# Side-chain replacements in a minibinder against pyrophosphatase PpaX

The target was pyrophosphatase PpaX from Mogibacterium.

Target sequence: MKKYIVFDFDGTLLDTDQLIVDSWQAVFKRFRGKEADENLILSTFGETVANTTKELFADEDVDEVLAVYRGYQAEHSKGAYKLYPGVEELLGELKRRGYSLSIVTSRLGNTAMQYLGEMGIKDNFDVIITADDVTSHKPEPGPLLEALRRLGAKREEAIMIGDTRFDIGCSINAGVDSILVCWGRRGGNVPLGGIEPMYRISKPEELFEIIEG

Starting binder sequence: DDEEKEEEKKRLEKRLKSLISQFANLADRIEYVLEQGADEEDFEMLLKLLLILFIRIFFNLFELQAL

A model of the two together, with the target as the first chain:
């Protein structure tokens, strides 16, 4: 019986896809003199910005790249993101039914808390783990295990919901059931690297069929 | 001496693990880009970055062997 619902943030609850694409394009323009193919940028989703930088800008100063990325988001974030359709309603109904809600995100705490507050959903969550709270990152199990530790939750009572191989990998590595959501920009067509989620859902309300059905 | 040598070995092993992870992730991206039919310039850039990471792994291994 599931009691603890653990969500990724970007691409799962919050539609930040265009802001993230635009932020990386600002980086590519600065350091490569041109925009990149959007599919290359989409392939980075779910990874920390620092790790993506080390991989795609290995020939550059990591701190300079990060400064451009974060500066762009700080300047352009207003009005650039929204909850996916049905998410606000889902969170409210889960709370009404007595579920414990948590977030495990690869996003840094300052923008995560800012965006949660602006969307009016922050108070729904008992635990919020951001990149700042941990020393290892998805798909490593540490962030999810830390959330469970703070909740006092058993792994079999939890389910992890995300939109990338990093979320699914994190869940598998932690021994927690996984759901891949298919409502973001990639429509669930994500490279999973040979791993499989336990469930897939295309609409937020389908979650109840899995956790209650 | 032995304590400094062991700390340096652990540092180099951690760095090697990180570099191998970066290399593997980049290789997966190259495979994805090929499947999507991406821009030739982006593909060439990714191959250059992969070479850079390979060279760093290679020299990291040399440093470990010197200990």
């Amino acid at each position: 019986m599931k009691k603890y619902i653990v969500f990724d943030f970007d691409g799962t609850l919050l539609d930040t896809d265009q802001l993230i694409v635009d932020s990386w394009q600002a980086v590519f323009k600065r350091f490569r003199g041109k925009e990149a193919d959007e599919n290359l940028i989409l392939s980075t989703f779910g990874e920390t910005v620092a790790n993506t930088t080390k991989e795609l800008f290995a020939d550059e100063d990591v701190d300079e790249v990060l400064a451009v990325y974060r500066g762009y988001q700080a300047e352009h974030s207003k009005g650039a993101y929204k909850l996916y359709p049905g998410v606000e309603e889902l969170l409210g109904e889960l709370k009404r039914r007595g579920y414990s809600l948590s977030i495990v995100t690869s996003r840094l705490g300052n923008t995560a808390m800012q965006y949660l507050g602006e969307m009016g959903i922050k108070d729904n969550f008992d635990v919020i783990i951001t990149a700042d709270d941990v020393t290892s990152h998805k798909p490593e199990p540490g962030p999810l295990l830390e959330a469970l530790r703070r909740l006092g939750a058993k792994r079999e009572e939890a389910i992890m919901i995300g939109d990338t191989r990093f979320d699914i990998g994190c869940s598998i590595n932690a021994g927690v059931d996984s759901i891949l959501v298919c409502w973001g920009r990639r429509g669930g067509n994500v490279p999973l690297g040979g791993i499989e989620p336990m469930y897939r859902i295309s609409k937020p309300e389908e979650l109840f069929e899995i956790i209650e059905g | 001496d032995d304590e400094e040598k062991e700390e340096e070995k652990k540092r180099l092993e951690k760095r090697l693990k990180s570099l191998i992870s970066q290399f593997a992730n980049l290789a997966d991206r190259i495979e994805y880009v090929l499947e999507q039919g991406a821009d030739e310039e982006d593909f060439e850039m990714l191959l250059k970055l992969l070479l850079i990471l390979f060279i760093r792994i290679f020299f990291n291994l040399f440093e470990l062997q010197a200990l």

All structures and binding changes described here were predicted by computer, and none was measured experimentally.

## D42T

Asp42, in the binder's second helix, formed a salt bridge with target Lys34, touched Leu40 and hydrogen-bonded to the backbone of Asp37, close to that residue's negative charge. D42T was predicted to improve binding and became the parent, the design on which further replacements were made. Thr42 only grazed target Asp37 and Leu40. Relieving the repulsion between the aspartates probably outweighed the lost bonds.

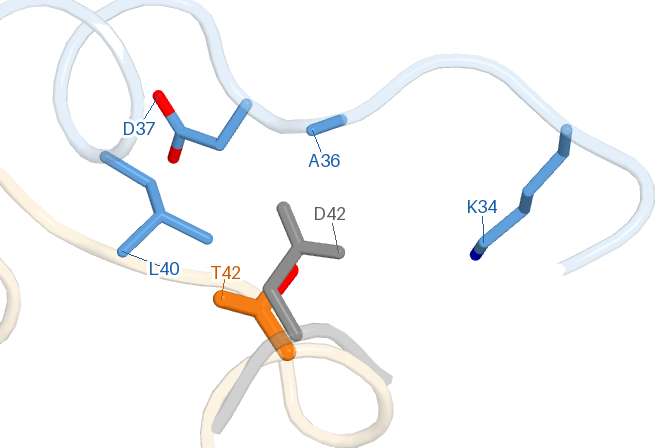
D42T near target Lys34, Ala36, Asp37 and Leu40, with the old side chain gray, the new one orange and target residues blue. In every panel, a dashed line is a polar contact in that particular model; the discussion ignores those that don't recur across predictions.

## R56K

Further along that helix, binder Arg56 hydrogen-bonded to the backbone of target Ala58. Its replacement by lysine was predicted to be neutral, and the parent was unchanged. Lys56 made the same bond, and binder Leu53 gained contact with Ala58. Either long, basic side chain could apparently serve as the donor.

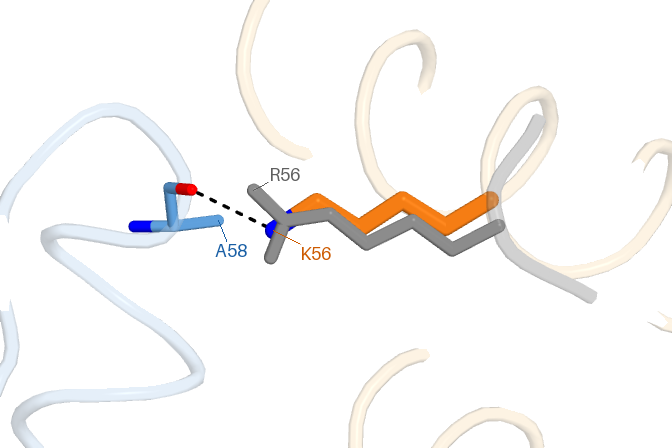
R56K beside target Ala58.

## D28F

Asp28, in the binder's first helix, only brushed target Arg165. The D28F variant ranked higher and became the new parent, retaining Thr42. Its ring lay against target Arg165, Pro191 and Gly193. Arginine, proline and glycine all offer surfaces that suit a flat aromatic ring, and covering them plausibly explained the gain.

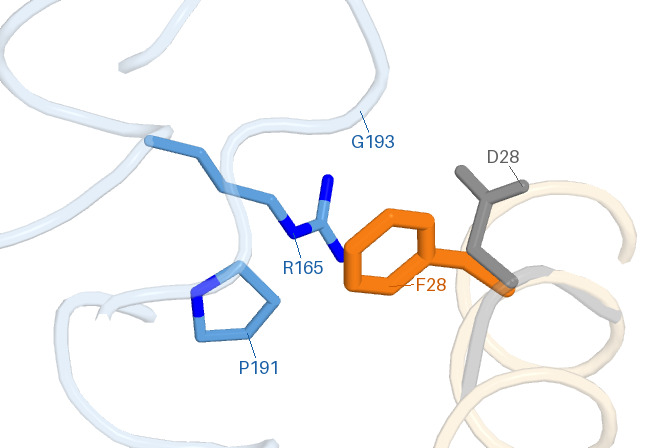
D28F with target Arg165, Pro191 and Gly193.

## E8K

Glu8, early in the binder's first helix, had no persistent contact with the target. E8K ranked level with the parent and was not carried forward. Lys8 found no stable partner either, so the charge reversal was probably too remote to matter.

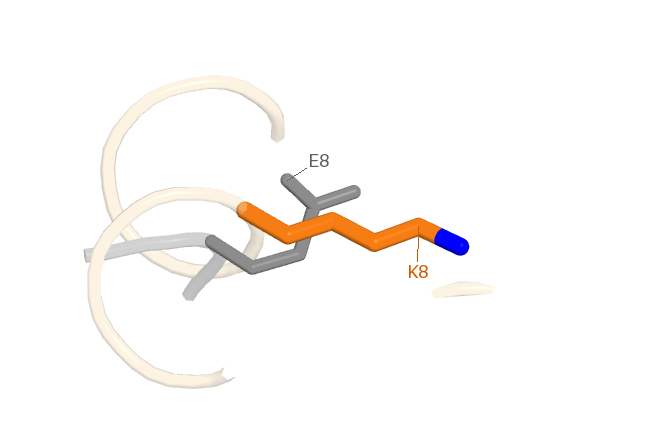
E8K, with no target residue near enough to be drawn.

## I52M

In the binder's second helix, Ile52 rested against target Asp59. With methionine there, the design was predicted to bind far worse, and the parent stood. Met52 held no lasting contact, while binder Met45 lost target Phe28 and Arg32, and binder Gln22 lost target Lys54. Binder Asp39 gained a backbone hydrogen bond to target Asp37 but also approached its like charge. Isoleucine's particular shape may have helped seat the helix.

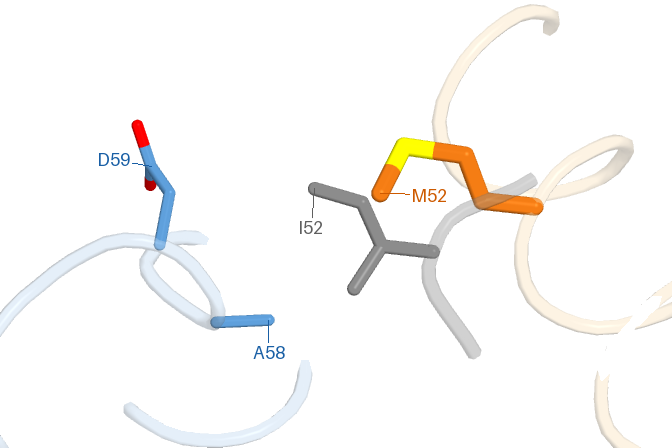
I52M near target Ala58 and Asp59.

## Q22V

Gln22, in the binder's first helix, lay against target Lys54 and Glu55. Q22V ranked lower and was dropped. Val22 touched the same residues, so the contacts did not explain the decline, although a neutral, polar amide may suit this charged pair better.

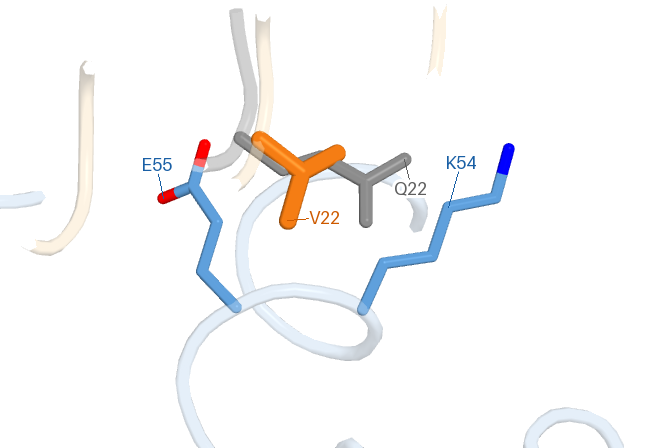
Q22V beside target Lys54 and Glu55.

## L46F

Leu46, in the binder's second helix, made a hydrophobic contact with target Leu40. L46F was predicted to impair binding, so leucine stayed. Phe46 still met Leu40, but binder Arg29 lost its hydrogen bond to target Ser43. The bulkier ring may have nudged the neighboring interface out of position.

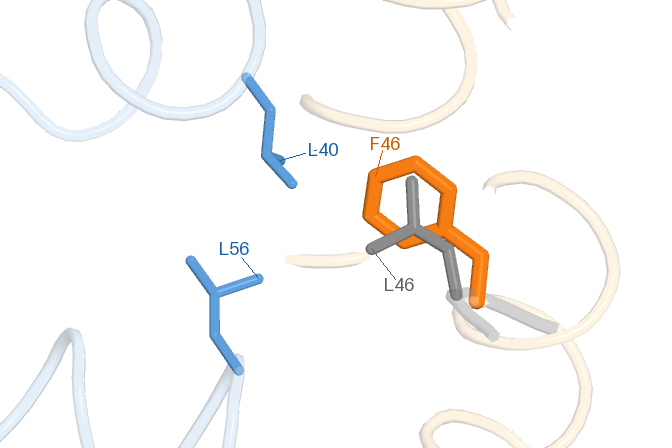
L46F with target Leu40 and Leu56.

## N25H

Asn25, in the binder's first helix, hydrogen-bonded to target Glu47, Glu55 and Arg165 and also leaned on Glu55. The histidine variant was predicted to bind worse and was set aside. His25 kept the glutamate contacts but lost the bond to Arg165. Asparagine's compact amide, which donates and accepts hydrogen bonds at once, seemed better placed to link acidic and basic partners.

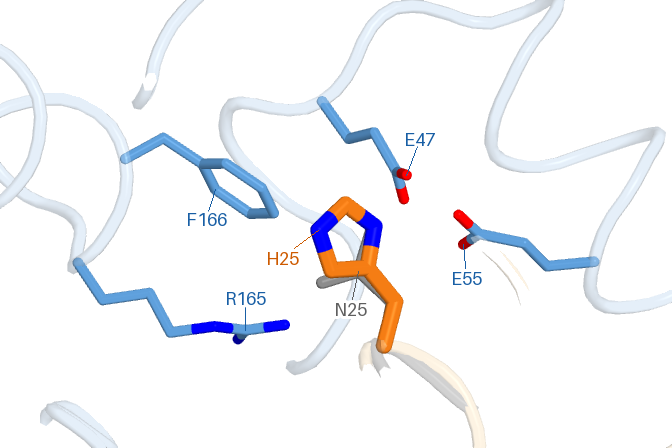
N25H among target Glu47, Glu55, Arg165 and Phe166.

## Q36I

Gln36, at the end of the binder's first helix, touched target Asn39. Q36I was predicted to be deleterious and was not kept. Ile36 reached both Asn39 and Pro191 of the target, and nearby binder residues added contacts. However, binder Arg29 lost its bond to target Ser43, and binder Val33 left target Leu40. The helix seemed to have traded useful contacts for poorer ones.

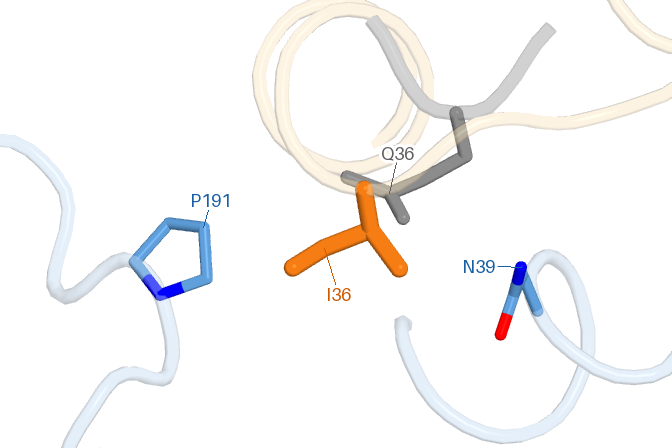
Q36I with target Asn39 and Pro191.

## F28V

The ring of binder Phe28 covered target Arg165, Pro191 and Gly193. F28V ranked far lower, and phenylalanine was retained. Val28 touched the same residues, but binder Gln22, Val33 and Met45 lost target Lys54, Leu40 and Phe28, respectively. A small, branched side chain probably could not supply the ring's broad face, allowing the binder to shift.

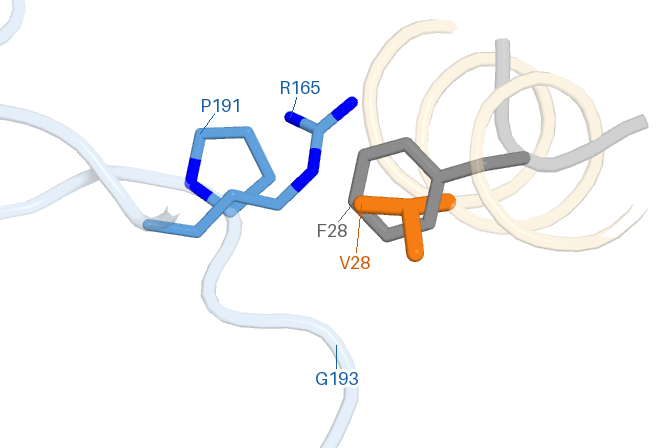
F28V with target Arg165, Pro191 and Gly193.

## I52V

I52V shortened the binder isoleucine that touched target Asp59. This replacement was predicted to impair binding severely and was discarded. Val52, like methionine, made no persistent target contact. Branching alone was apparently insufficient, and the position seemed to need isoleucine's reach as well as its shape.

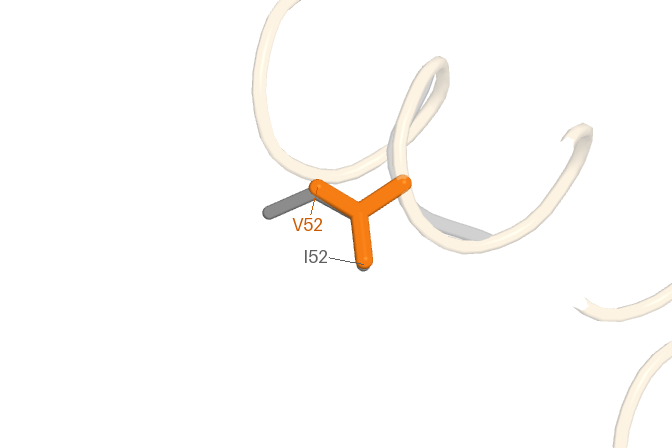
I52V, with the old binder superimposed on the new pose and no target residue near enough to be drawn.

## Q36N

Q36N preserved the amide of binder Gln36, which contacted target Asn39, on a shorter side chain. The variant ranked below the parent, which stayed in place. Asn36 formed a backbone hydrogen bond with target Asn39 and also bonded to target Asn189, while binder Tyr32 gained target Leu42 and Arg186. As with isoleucine, though, binder Arg29 lost its bond to target Ser43 and binder Val33 lost target Leu40. Glutamine's length may have allowed it to meet Asn39 without disturbing these contacts.

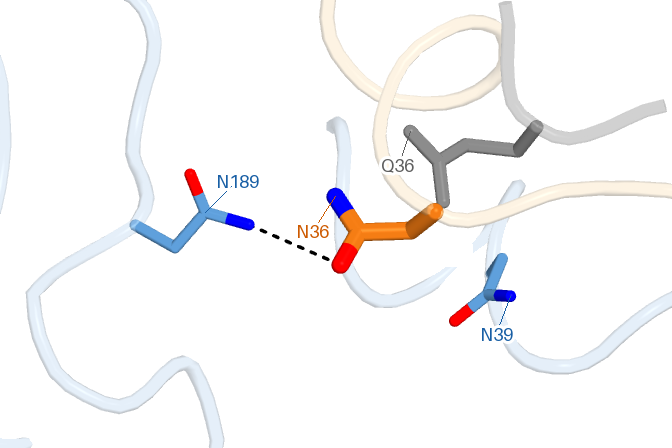
Q36N with target Asn39 and Asn189.

## N25R

N25R placed a positive charge where binder Asn25 had bonded to target Glu47, Glu55 and Arg165. It was predicted to be strongly deleterious, and asparagine remained. Arg25 formed salt bridges with the glutamates but, like histidine, made no bond to Arg165. The ion pairs apparently could not compensate for losing that link and bringing a large cation near the target's arginine.

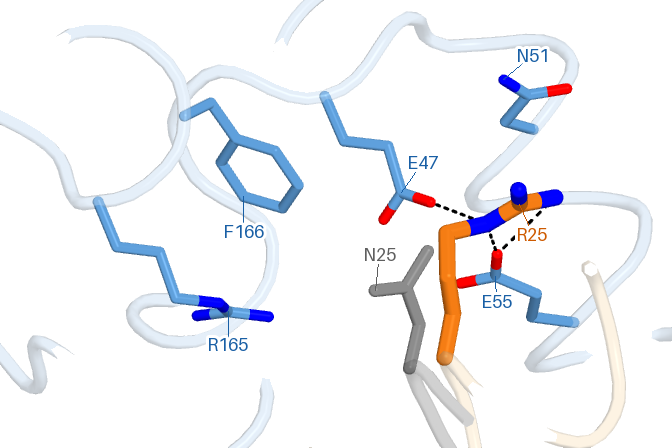
N25R among target Glu47, Asn51, Glu55, Arg165 and Phe166.

## F28I

F28I put a branched aliphatic group in place of the binder ring lying against target Arg165, Pro191 and Gly193. Predicted binding was much worse, so the parent was kept. Ile28 reached the same patch, yet binder Gln22, Met45 and Leu49 lost target Lys54, Arg32 and Ala58, respectively. More hydrophobic bulk than valine offered still did not seem to substitute for the ring.

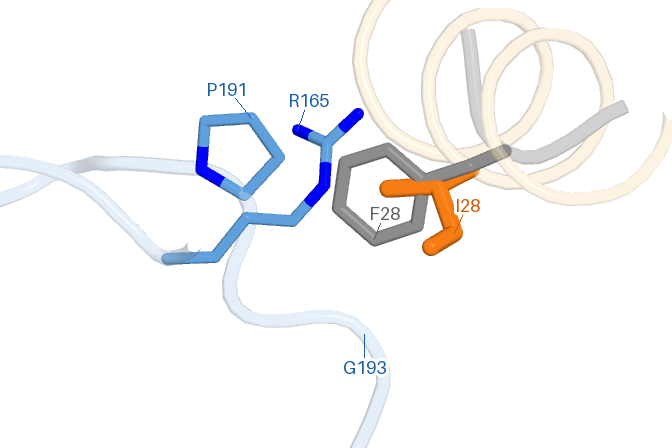
F28I with target Arg165, Pro191 and Gly193.

## F28L

F28L exchanged binder Phe28, again on target Arg165, Pro191 and Gly193, for leucine. The variant ranked well below the parent and was dropped. Leu28 kept these neighbors, but binder Gln22, Leu49 and Ile52 lost target Lys54, Ala58 and Asp59, respectively. Since leucine branches farther from the backbone than valine or isoleucine, the shared problem was probably the missing flat ring.

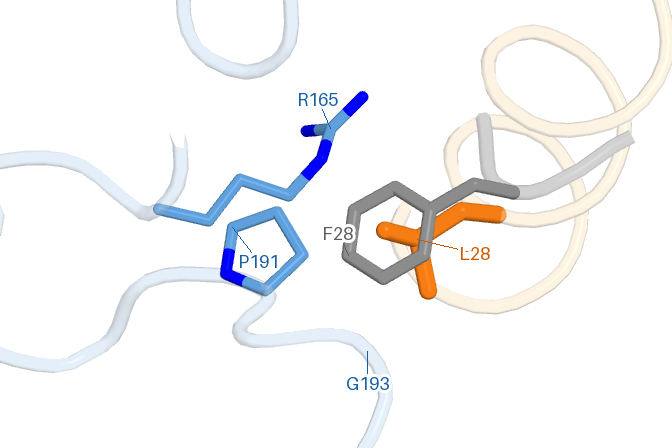
F28L with target Arg165, Pro191 and Gly193.

## Q22R

Q22R lengthened and charged the binder side chain resting on target Lys54 and Glu55. The result ranked far lower and was not adopted. Arg22 scarcely reached either residue, binder Phe28 lost target Gly193, and binder Val33 lost target Leu40. Repulsion from Lys54 may have contributed, and together with the valine result this suggested a preference for an uncharged, polar side chain.

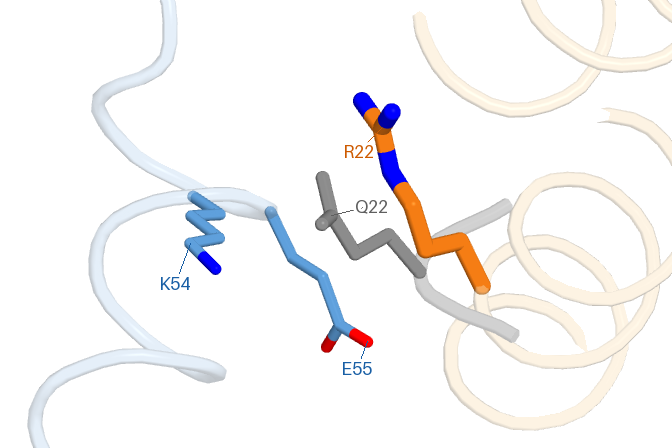
Q22R beside target Lys54 and Glu55.

## The design carrying D28F and D42T

The best design combined D28F and D42T. It ranked far higher than the starting binder, and its interface was predicted with confidence.

Final binder sequence: DDEEKEEEKKRLEKRLKSLISQFANLAFRIEYVLEQGADEETFEMLLKLLLILFIRIFFNLFELQAL

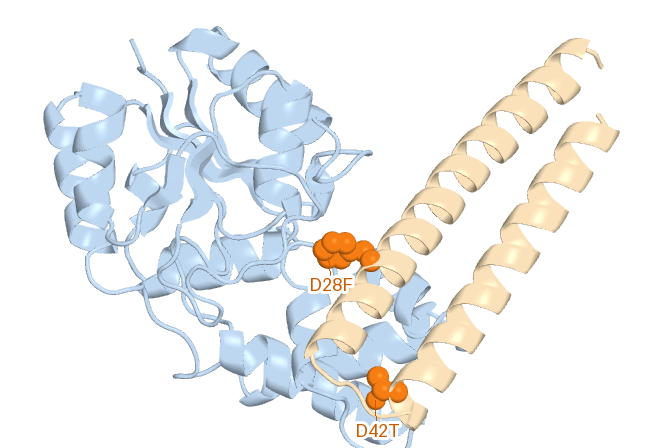
The final complex, with the target pale blue, the binder pale orange and the D28F and D42T side chains as orange spheres.

## What the target wants from a binder

On the binder's first helix, the predictions favored an aromatic ring at position 28, over target Arg165, Pro191 and Gly193. They also favored neutral amides: Asn25 linking target Glu47, Glu55 and Arg165, Gln22 against target Lys54 and Glu55, and Gln36 against target Asn39.

On the second helix, they favored uncharged Thr42 near target Asp37, Leu46 against target Leu40, and Ile52 against target Asp59. Either arginine or lysine served at binder position 56, next to the backbone of target Ala58.

Other binder residues contributed to the modelled interface but were never varied. Arg29 paired with target Glu47 and Glu55 and bonded to Ser43, and Glu41 paired with target Lys34. Tyr32, Val33, Met45 and Leu49 supplied further packing.

The predictions argued against an aspartate facing target Asp37, and in the binder against aliphatic residues at 28, arginine at 22 or 25, extra bulk at 46, and methionine or valine at 52. New hydrogen bonds or salt bridges did not help when they came at the cost of established contacts.